Client: The target is an elicitin from Lagenidium giganteum, possibly one domain of the full protein.
Target sequence: MKLSVVTFAAIGLMASGIHAWSEEPCVFFERNKITRALTKLWGNSDVVACSNDSGYDITTASAGPTDEQLRNMCELDACKRVIKFIVSKDLPDCVFTTPSGVAKNMKGEAADFGPTCDALK
The binder is a nanobody that changes step by step.
Starting binder sequence: QVQLVESGGGLVQPGGSLRLSCVDSRSNSSYIFMNWYRQAPGKERELVAALYFERYTEYADSVKGRFTISRDNAKNTVYLQMRDLKPEDTAVYYCNLFGFDDDDDDPWGQGTQVTVSS

Structure prediction before any mutation:
């Protein structure tokens, strides 16, 4: 059984003065919490739709989305619902490394998605 | 509603061993995350062992090499084998089991007391 990790662009956002996300690696209980939350997305129809329609395969990606893929994600309701779900989980503020080696602060990436999309309009 | 029953605790001397058991009386064997936590008096509950996808294990540094989490699928039971017990292992131990569809707000069981005293 493979665990696919939902990944989002590492975006060079200009800080709006609200948050600086942690760069510290997640510790054991933090990784446990994140893994539990993300497996609720395994096989989720919105995750599948977001991946297919944006051109960014969240389940297999070894890097963040391209700028074009990110713009596509900003336009897709399925992607927005996935982000809203992740935000609702109140994940720990730490750097989670996927089995494929992608290191991301999942809380920060999800929280910054909305502002990032707004900046692209 | 899920009901988890922890058992197997007791009074043991330093260096001793205990095996804790966790049984779900309404089990459907779809669990993919199995965890053991402990809470000592006056301390926050801490995660001590995890079993992911019935295969991958992870442990808190304080118990690594001494504790082993496992599952007996035939009995639908999760175990925590504790060896070389120390006074700092004294706590109430709780299990927590999750499937794909379980809520994040699962209630805790009553736990099982482990006391390590000379």
């Amino acid at each position: 059984m493979k665990l696919s990790v939902v990944t989002f662009a590492a975006i060079g956002l200009m800080a709006s003065g609200i948050h600086a996300w942690s760069e510290e690696p997640c510790v054991f209980f933090e990784r446990n919490k994140i893994t539990r939350a993300l497996t609720k997305l395994w096989g989720n129809s919105d995750v599948v739709a977001c991946s297919n329609d944006s051109g960014y395969d969240i389940t297999t990606a070894s890097a963040g989305p391209t700028d074009e893929q990110l713009r596509n994600m900003c336009e897709l309701d399925a992607c927005k619902r996935v982000i809203k779900f992740i935000v609702s989980k109140d994940l720990p503020d730490c750097v989670f490394t996927t089995p494929s080696g992608v290191a991301k602060n999942m809380k920060g990436e999800a929280a910054d998605f909305g502002p990032t999309c707004d900046a692209l309009k | 509603q899920v009901q988890l029953v922890e058992s197997g605790g007791g009074l043991v001397q330093p260096g001793g061993s205990l095996r804790l058991s966790c049984v779900d009386s309404r089990s459907n064997s779809s669990y993919i995350f199995m965890n053991w936590y402990r809470q000592a008096p006056g301390k926050e509950r801490e995660l001590v062992a995890a079993l992911y996808f019935e295969r991958y294990t992870e442990y808190a540094d304080s118990v690594k090499g001494r504790f082993t989490i496992s599952r007996d699928n035939a009995k639908n039971t999760v175990y925590l084998q504790m060896r070389d017990l120390k006074p700092e292992d004294t706590a109430v131990y709780y299990c927590n089991l999750f499937g794909f569809d379980d809520d994040d707000d699962d209630p805790w069981g009553q736990g099982t007391q482990v006391t390590v005293s000379s």
Where does it sit on the target?

Consultant: On a mostly helical patch: F28, F29, R31, N32, T35, R36, T39, K40 and K89 lie in helices, W42 and P99 in loops. So the site mixes greasy surface with positive charge. On the binder, E58 in CDR2 pairs with R31, and D104 in CDR3 pairs with R36, K40 and K89. L47, A50 and A60 rest on F28, while N35 hydrogen-bonds to N32. Numbering is sequential along each chain, not an antibody scheme. Both the structures and the binding outcomes here are computed; nothing has been measured.

Client: The first step pairs F98I with D104P, both in CDR3. F98 packs on the target's R36, and D104 holds the salt bridges to R36, K40 and K89. True or false: relative to the running best, F98I plus D104P would favor binding to the target.

Consultant: False; the pair is predicted to disfavor binding, so the starting design stays the running best. The model finds no reliable placement for the variant, so its new contacts can't be read. A likely reason is charge: proline can't replace aspartate's pairing with three basic residues.

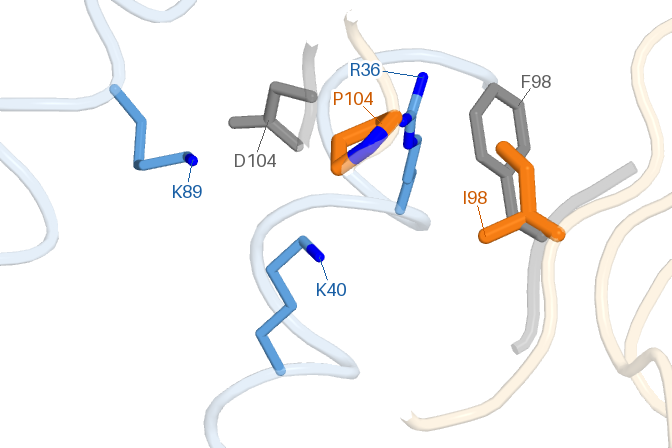
F98I and D104P, old side chains gray and new ones orange, near the target's R36, K40 and K89 in blue, with the variant laid onto the earlier pose. Throughout, dashed lines are the polar contacts of just the one model drawn; only those that persist from model to model count as bonds in the text.

Client: Next come N35Y in CDR1, F53L in CDR2 and F98L in CDR3. N35 hydrogen-bonds to the target's N32, F53 only grazes T39, and F98 packs on R36. Does the binder bind the target better with all three?

Consultant: No, worse, by prediction, and the running best is unchanged. Again the modelled pose is too uncertain to show what the new residues touch. Tyrosine is much bulkier than asparagine, so crowding near N32 may contribute, but the three mutations can't be separated.

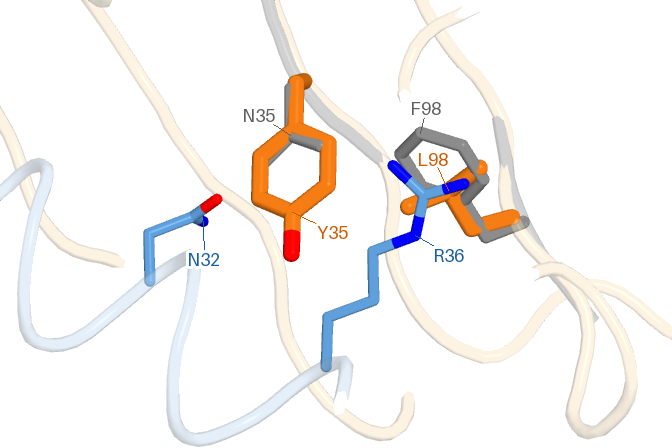
N35Y and F98L near the target's N32 and R36, with the variant laid onto the earlier pose.

Client: Now R55T and E58D in CDR2, with D102E in CDR3. R55 has no steady target contact. E58 packs on F28 and pairs with R31, and D102 makes a backbone hydrogen bond to K40. How would this trio change the interaction with the target?

Consultant: It is predicted to strengthen it, and the variant becomes the running best. D58 keeps both of E58's contacts, since the negative charge survives. T55 still touches nothing steadily, and E102 merely brushes K40. Elsewhere, D103 gains salt bridges to R36 and K40, and F100 now packs on K40. That added charge pairing may explain the gain, though no single mutation earns the credit.

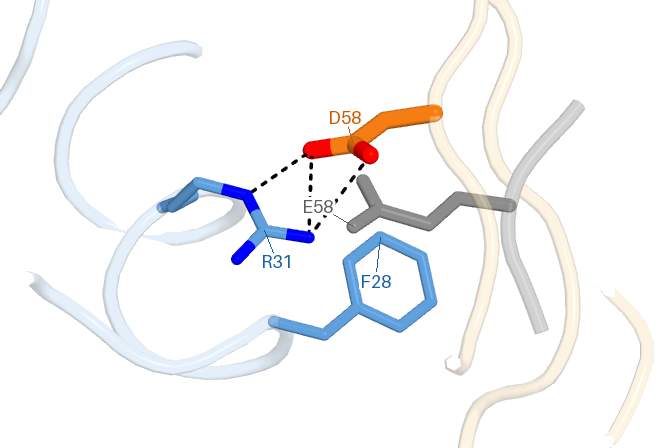
E58D beside the target's F28 and R31.

Client: The next step is F33L in CDR1 with Y52N in CDR2. F33 packs on the target's R36 and T39; Y52 hydrogen-bonds to N32 and packs on T35. True or false: the F33L, Y52N variant would outperform the running best in binding the target.

Consultant: True, it is predicted to outperform it, and it takes over as the running best. The binder shifts on the surface. L33 packs on T35 and R36, N52 just reaches T35, and I32 now packs on T39 and W42. Y56 also picks up P99, while D103 loses its salt bridges. Two smaller side chains may permit a closer fit, but that is an inference about the pair.

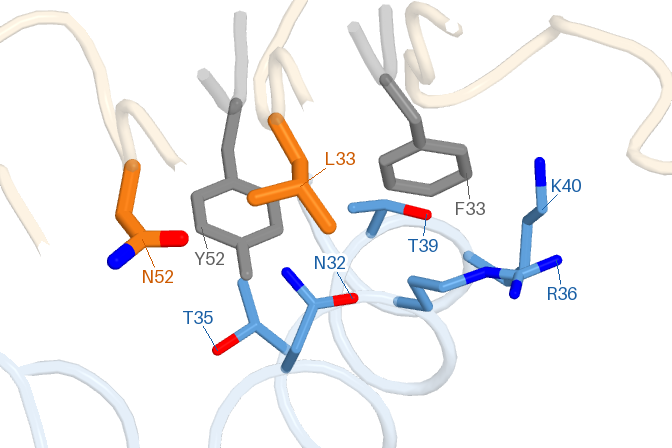
F33L and Y52N, with the target's N32, T35, R36, T39 and K40.

Client: In CDR3, F100T comes with D101R. F100 packs on K40, and D101 has no steady contact. Is F100T plus D101R an upgrade?

Consultant: Yes, a predicted upgrade, and the new running best. T100 packs on W42, and R101 hydrogen-bonds to K40 through its backbone, so the arginine side chain isn't what makes that contact. G99 gains a backbone hydrogen bond to T39, while E102 gives up its own to K40. Removing an aspartate doesn't hurt here, perhaps because D101 was not paired with anything.

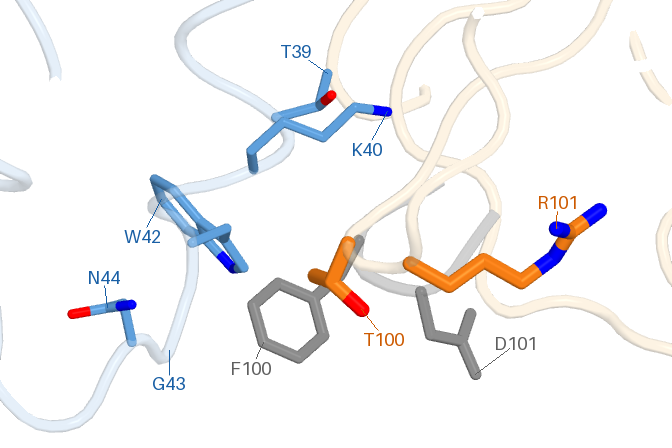
F100T and D101R, with the target's T39, K40, W42, G43 and N44.

Client: Next are I32L in CDR1 and N52D and D58G in CDR2. I32 packs on T39 and W42, N52 packs on T35, and D58 packs on F28 and pairs with R31. True or false: relative to the running best, this trio would favor binding to the target.

Consultant: False; predicted binding is about unaffected, so the running best is kept. L32 packs on the same two residues. G58 loses the salt bridge, but D52 forms one with R31 and also hydrogen-bonds to T35. The likely reading is that a negative charge has moved rather than vanished.

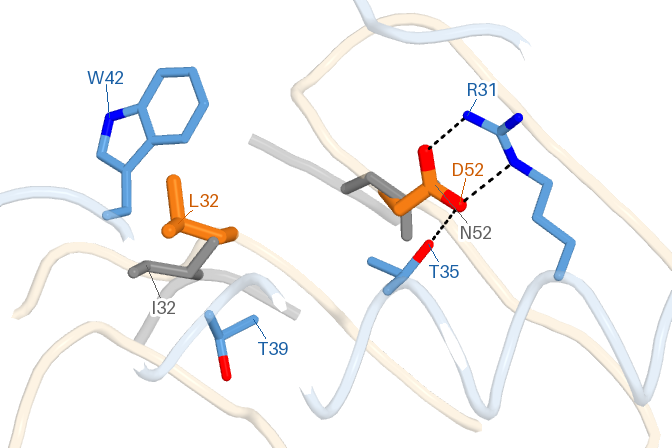
I32L and N52D, with the target's R31, T35, T39 and W42.

Client: Now N52L in CDR2, with F98Q and D104W in CDR3. N52 packs on T35 and F98 on R36. D104 pairs with R36 and K40, and adds a backbone hydrogen bond to R36. Does the binder bind better with these?

Consultant: No, far worse, by prediction; the running best holds. L52 and Q98 keep their predecessors' packing, but W104 has no steady contact, and G99 loses its backbone hydrogen bonds to T39 and K40. The lost aspartate charge beside basic residues is the likeliest problem, though the trio isn't separated.

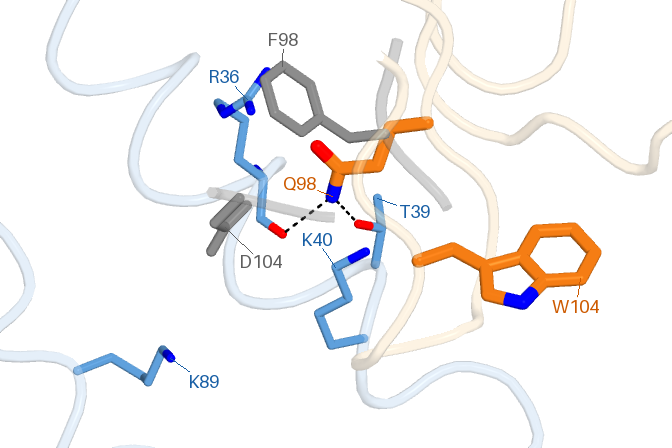
F98Q and D104W, with the target's R36, T39, K40 and K89.

Client: Staying in CDR2, N52K comes with D58P. N52 packs on T35; D58 packs on F28 and pairs with R31. How would N52K plus D58P change the interaction with the target?

Consultant: It is predicted to weaken it greatly, and the running best remains. No trustworthy pose emerges, so the contacts are unknown. The charge balance looks poor: a positive residue arrives and a negative one leaves, close to the target's R31.

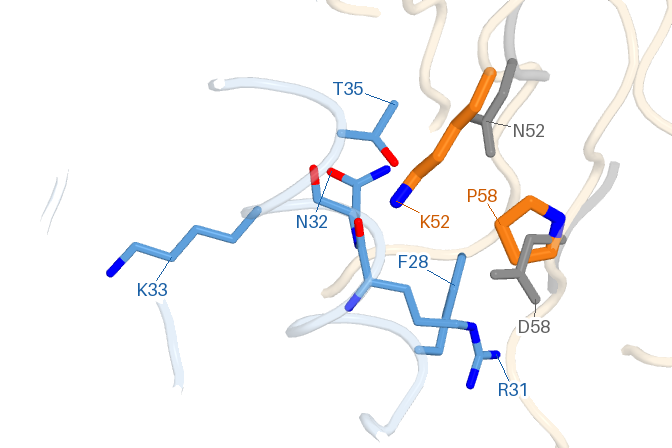
N52K and D58P near the target's F28, R31, N32, K33 and T35, with the variant laid onto the earlier pose.

Client: Next, I32T in CDR1, Y59I in CDR2 and F98E in CDR3. I32 packs on T39 and W42, Y59 only skims F28, and F98 packs on R36. True or false: this triple variant would outperform the running best in binding the target.

Consultant: False, it is predicted to underperform badly, so nothing is carried forward. E98 does form a salt bridge with R36, and T32 still packs on T39 and W42. Yet N35 loses its hydrogen bond to N32, and A50 and L33 lose packing on F28 and T35. One new salt bridge apparently doesn't repay those losses.

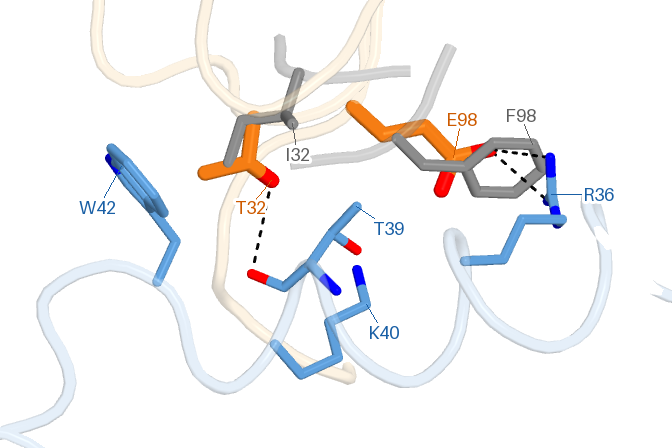
I32T and F98E, with the target's R36, T39, K40 and W42.

Client: Then Y56F in CDR2, with F98H and T100V in CDR3. Y56 packs on P99, F98 on R36 and T100 on W42. Is that trio an upgrade?

Consultant: No, a predicted downgrade; the running best stays. All three replacements pack on the same target residues as before, so the contacts don't explain the result.

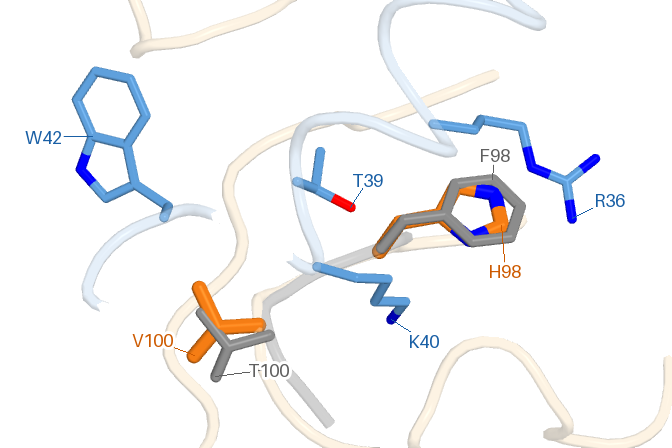
F98H and T100V, with the target's R36, T39, K40 and W42.

Client: D58E in CDR2 comes with G99Y in CDR3. D58 packs on F28 and pairs with R31, while G99 makes backbone hydrogen bonds to T39 and K40. True or false: relative to the running best, D58E plus G99Y would favor binding to the target.

Consultant: False; the prediction is that it disfavors binding, and the running best is retained. E58 keeps both contacts, but Y99 only grazes T39. N52 and Y56 also lose their packing on T35 and P99, while E102 gains contacts with N44 and S45. Tyrosine's bulk in place of glycine may disturb the loop, though D58E isn't cleared.

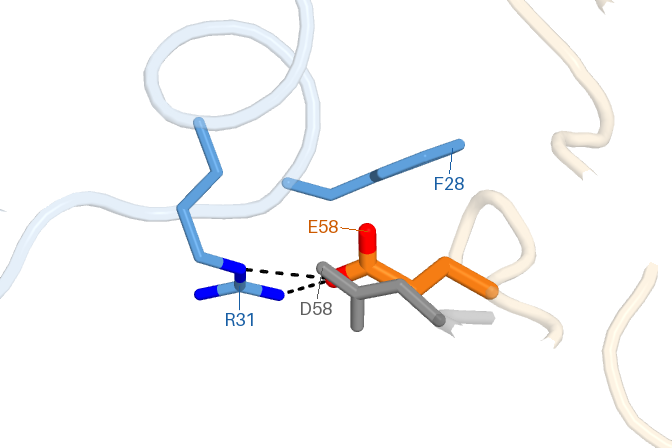
D58E beside the target's F28 and R31.

Client: The next pair is F53L in CDR2 and F98V in CDR3. F53 now packs on W42, and F98 on R36. Does the binder bind the target better with both?

Consultant: No, worse, by prediction, with no change to the running best. L53 loses steady contact, while V98 packs on R36 and T39. E102 gains a salt bridge to K89, yet packing on F28 and T35 disappears. Losing an aromatic side chain next to W42 is a plausible cost.

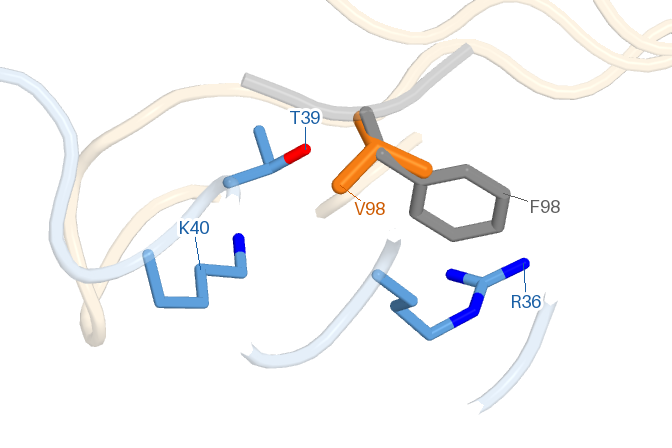
F98V, with the target's R36, T39 and K40.

Client: Now I32D and N35Y in CDR1, with T100D in CDR3. I32 packs on T39 and W42, N35 hydrogen-bonds to N32, and T100 packs on W42. How would these three change the interaction with the target?

Consultant: They are predicted to weaken it severely, so the running best stands. The model gives no dependable pose. Two of the mutations place a charged aspartate where the old residue packed on W42, a poor match for a greasy aromatic.

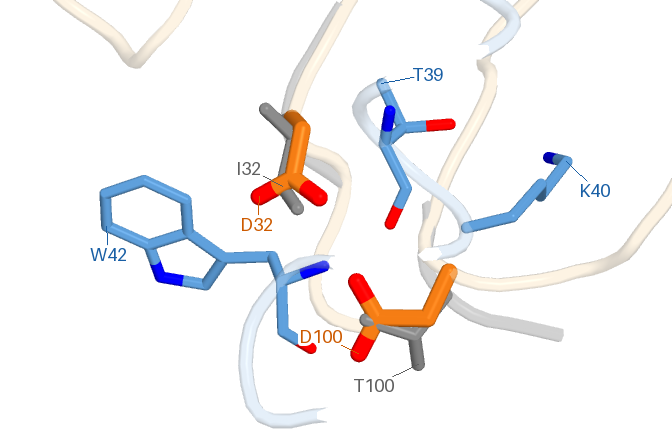
I32D and T100D near the target's T39, K40 and W42, with the variant laid onto the earlier pose.

Client: I32F in CDR1 is next, with D103Y in CDR3. I32 packs on T39 and W42, and D103 pairs with K40. True or false: the I32F, D103Y variant would outperform the running best in binding the target.

Consultant: False, it is expected to underperform, and the running best is kept. F32 packs on the same two residues, but Y103 barely meets K40, and Y56 lets go of P99. The missing negative charge opposite K40 is a reasonable suspect.

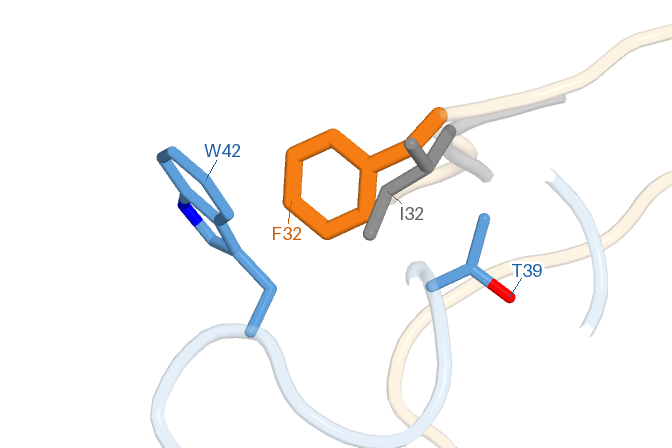
I32F, with the target's T39 and W42.

Client: What about I32Y in CDR1 with T100L in CDR3? I32 packs on T39 and W42, T100 on W42. Is the pair an upgrade?

Consultant: No, a downgrade in the predictions, leaving the running best in place. Y32 keeps both contacts, and L100 packs on K40 as well as W42. However, G99 and R101 lose backbone hydrogen bonds to T39 and K40. The larger side chains may push the loop out of place.

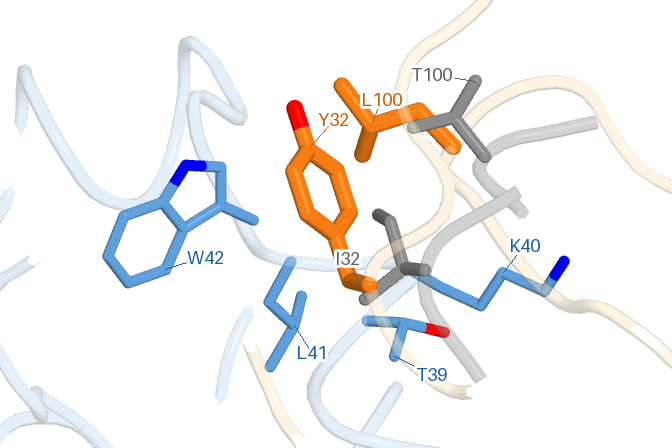
I32Y and T100L, with the target's T39, K40, L41 and W42.

Client: Last, I32T in CDR1, with F98L and R101Y in CDR3. I32 packs on T39 and W42, F98 packs on R36, and R101 makes its backbone hydrogen bond to K40. True or false: relative to the running best, this trio would favor binding to the target.

Consultant: False; it is predicted to disfavor binding strongly. T32 keeps T39 but loses W42, L98 still packs on R36, and Y101 has no steady contact. G99's backbone hydrogen bonds go too. Threonine is smaller and more polar than isoleucine, which fits the lost packing on W42.

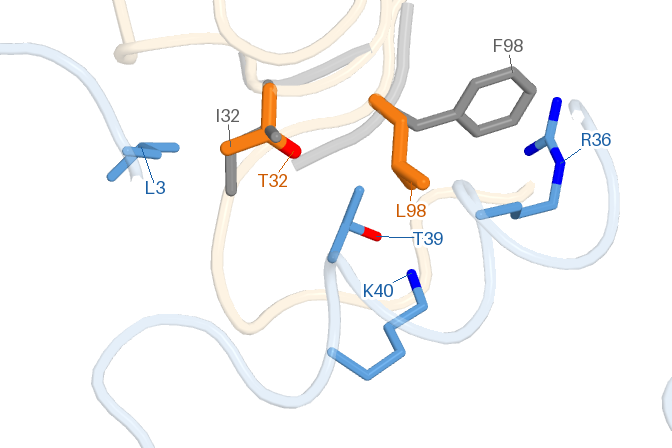
I32T and F98L, with the target's L3, R36, T39 and K40, and the old binder laid onto the new pose.

Client: So which design finishes on top?

Consultant: The one from the F100T, D101R step, carrying R55T, E58D, D102E, F33L and Y52N as well. It is predicted to bind far better than the start, though its modelled interface is only moderately confident.
Final binder sequence: QVQLVESGGGLVQPGGSLRLSCVDSRSNSSYILMNWYRQAPGKERELVAALNFETYTDYADSVKGRFTISRDNAKNTVYLQMRDLKPEDTAVYYCNLFGTREDDDDPWGQGTQVTVSS

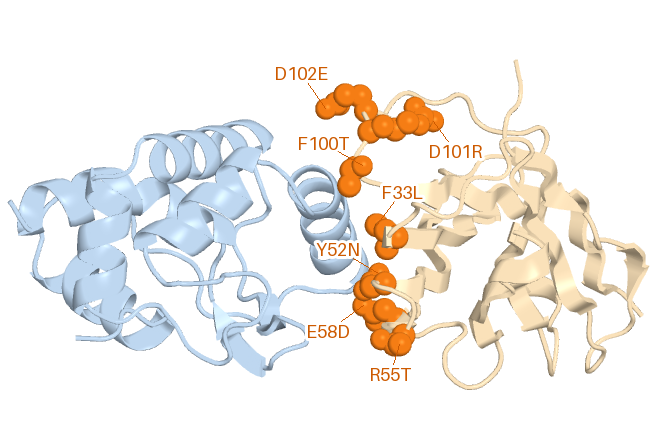
The whole final complex, target pale blue and binder pale orange, with the side chains that differ from the start as orange spheres.

Client: What does this target want from a binder?

Consultant: Negative charge against its basic patch, first of all. The predictions favor aspartate at 104, facing R36 and K40, and at 103, facing K40; each bundle that removes one does worse. Near R31 they favor an acid too, but it may sit at 58 or, judging by the tie, at 52. Lysine at 52 is best avoided.

Around W42 and T39, they favor a greasy residue at 32. Isoleucine stays and leucine ties, whereas bundles with threonine, aspartate, phenylalanine or tyrosine there all lose. Small T100 suits the same area better than the valine, aspartate or leucine bundles, and F53 is worth keeping.

F98 against R36 outlasts every replacement tried, and N35 opposite N32 outlasts tyrosine, always in mixed company. Glycine at 99 seems to help the CDR3 backbone reach T39 and K40. Since mutations come in groups, these are leanings rather than proofs, and a contact that survives on paper doesn't guarantee a better predicted binder.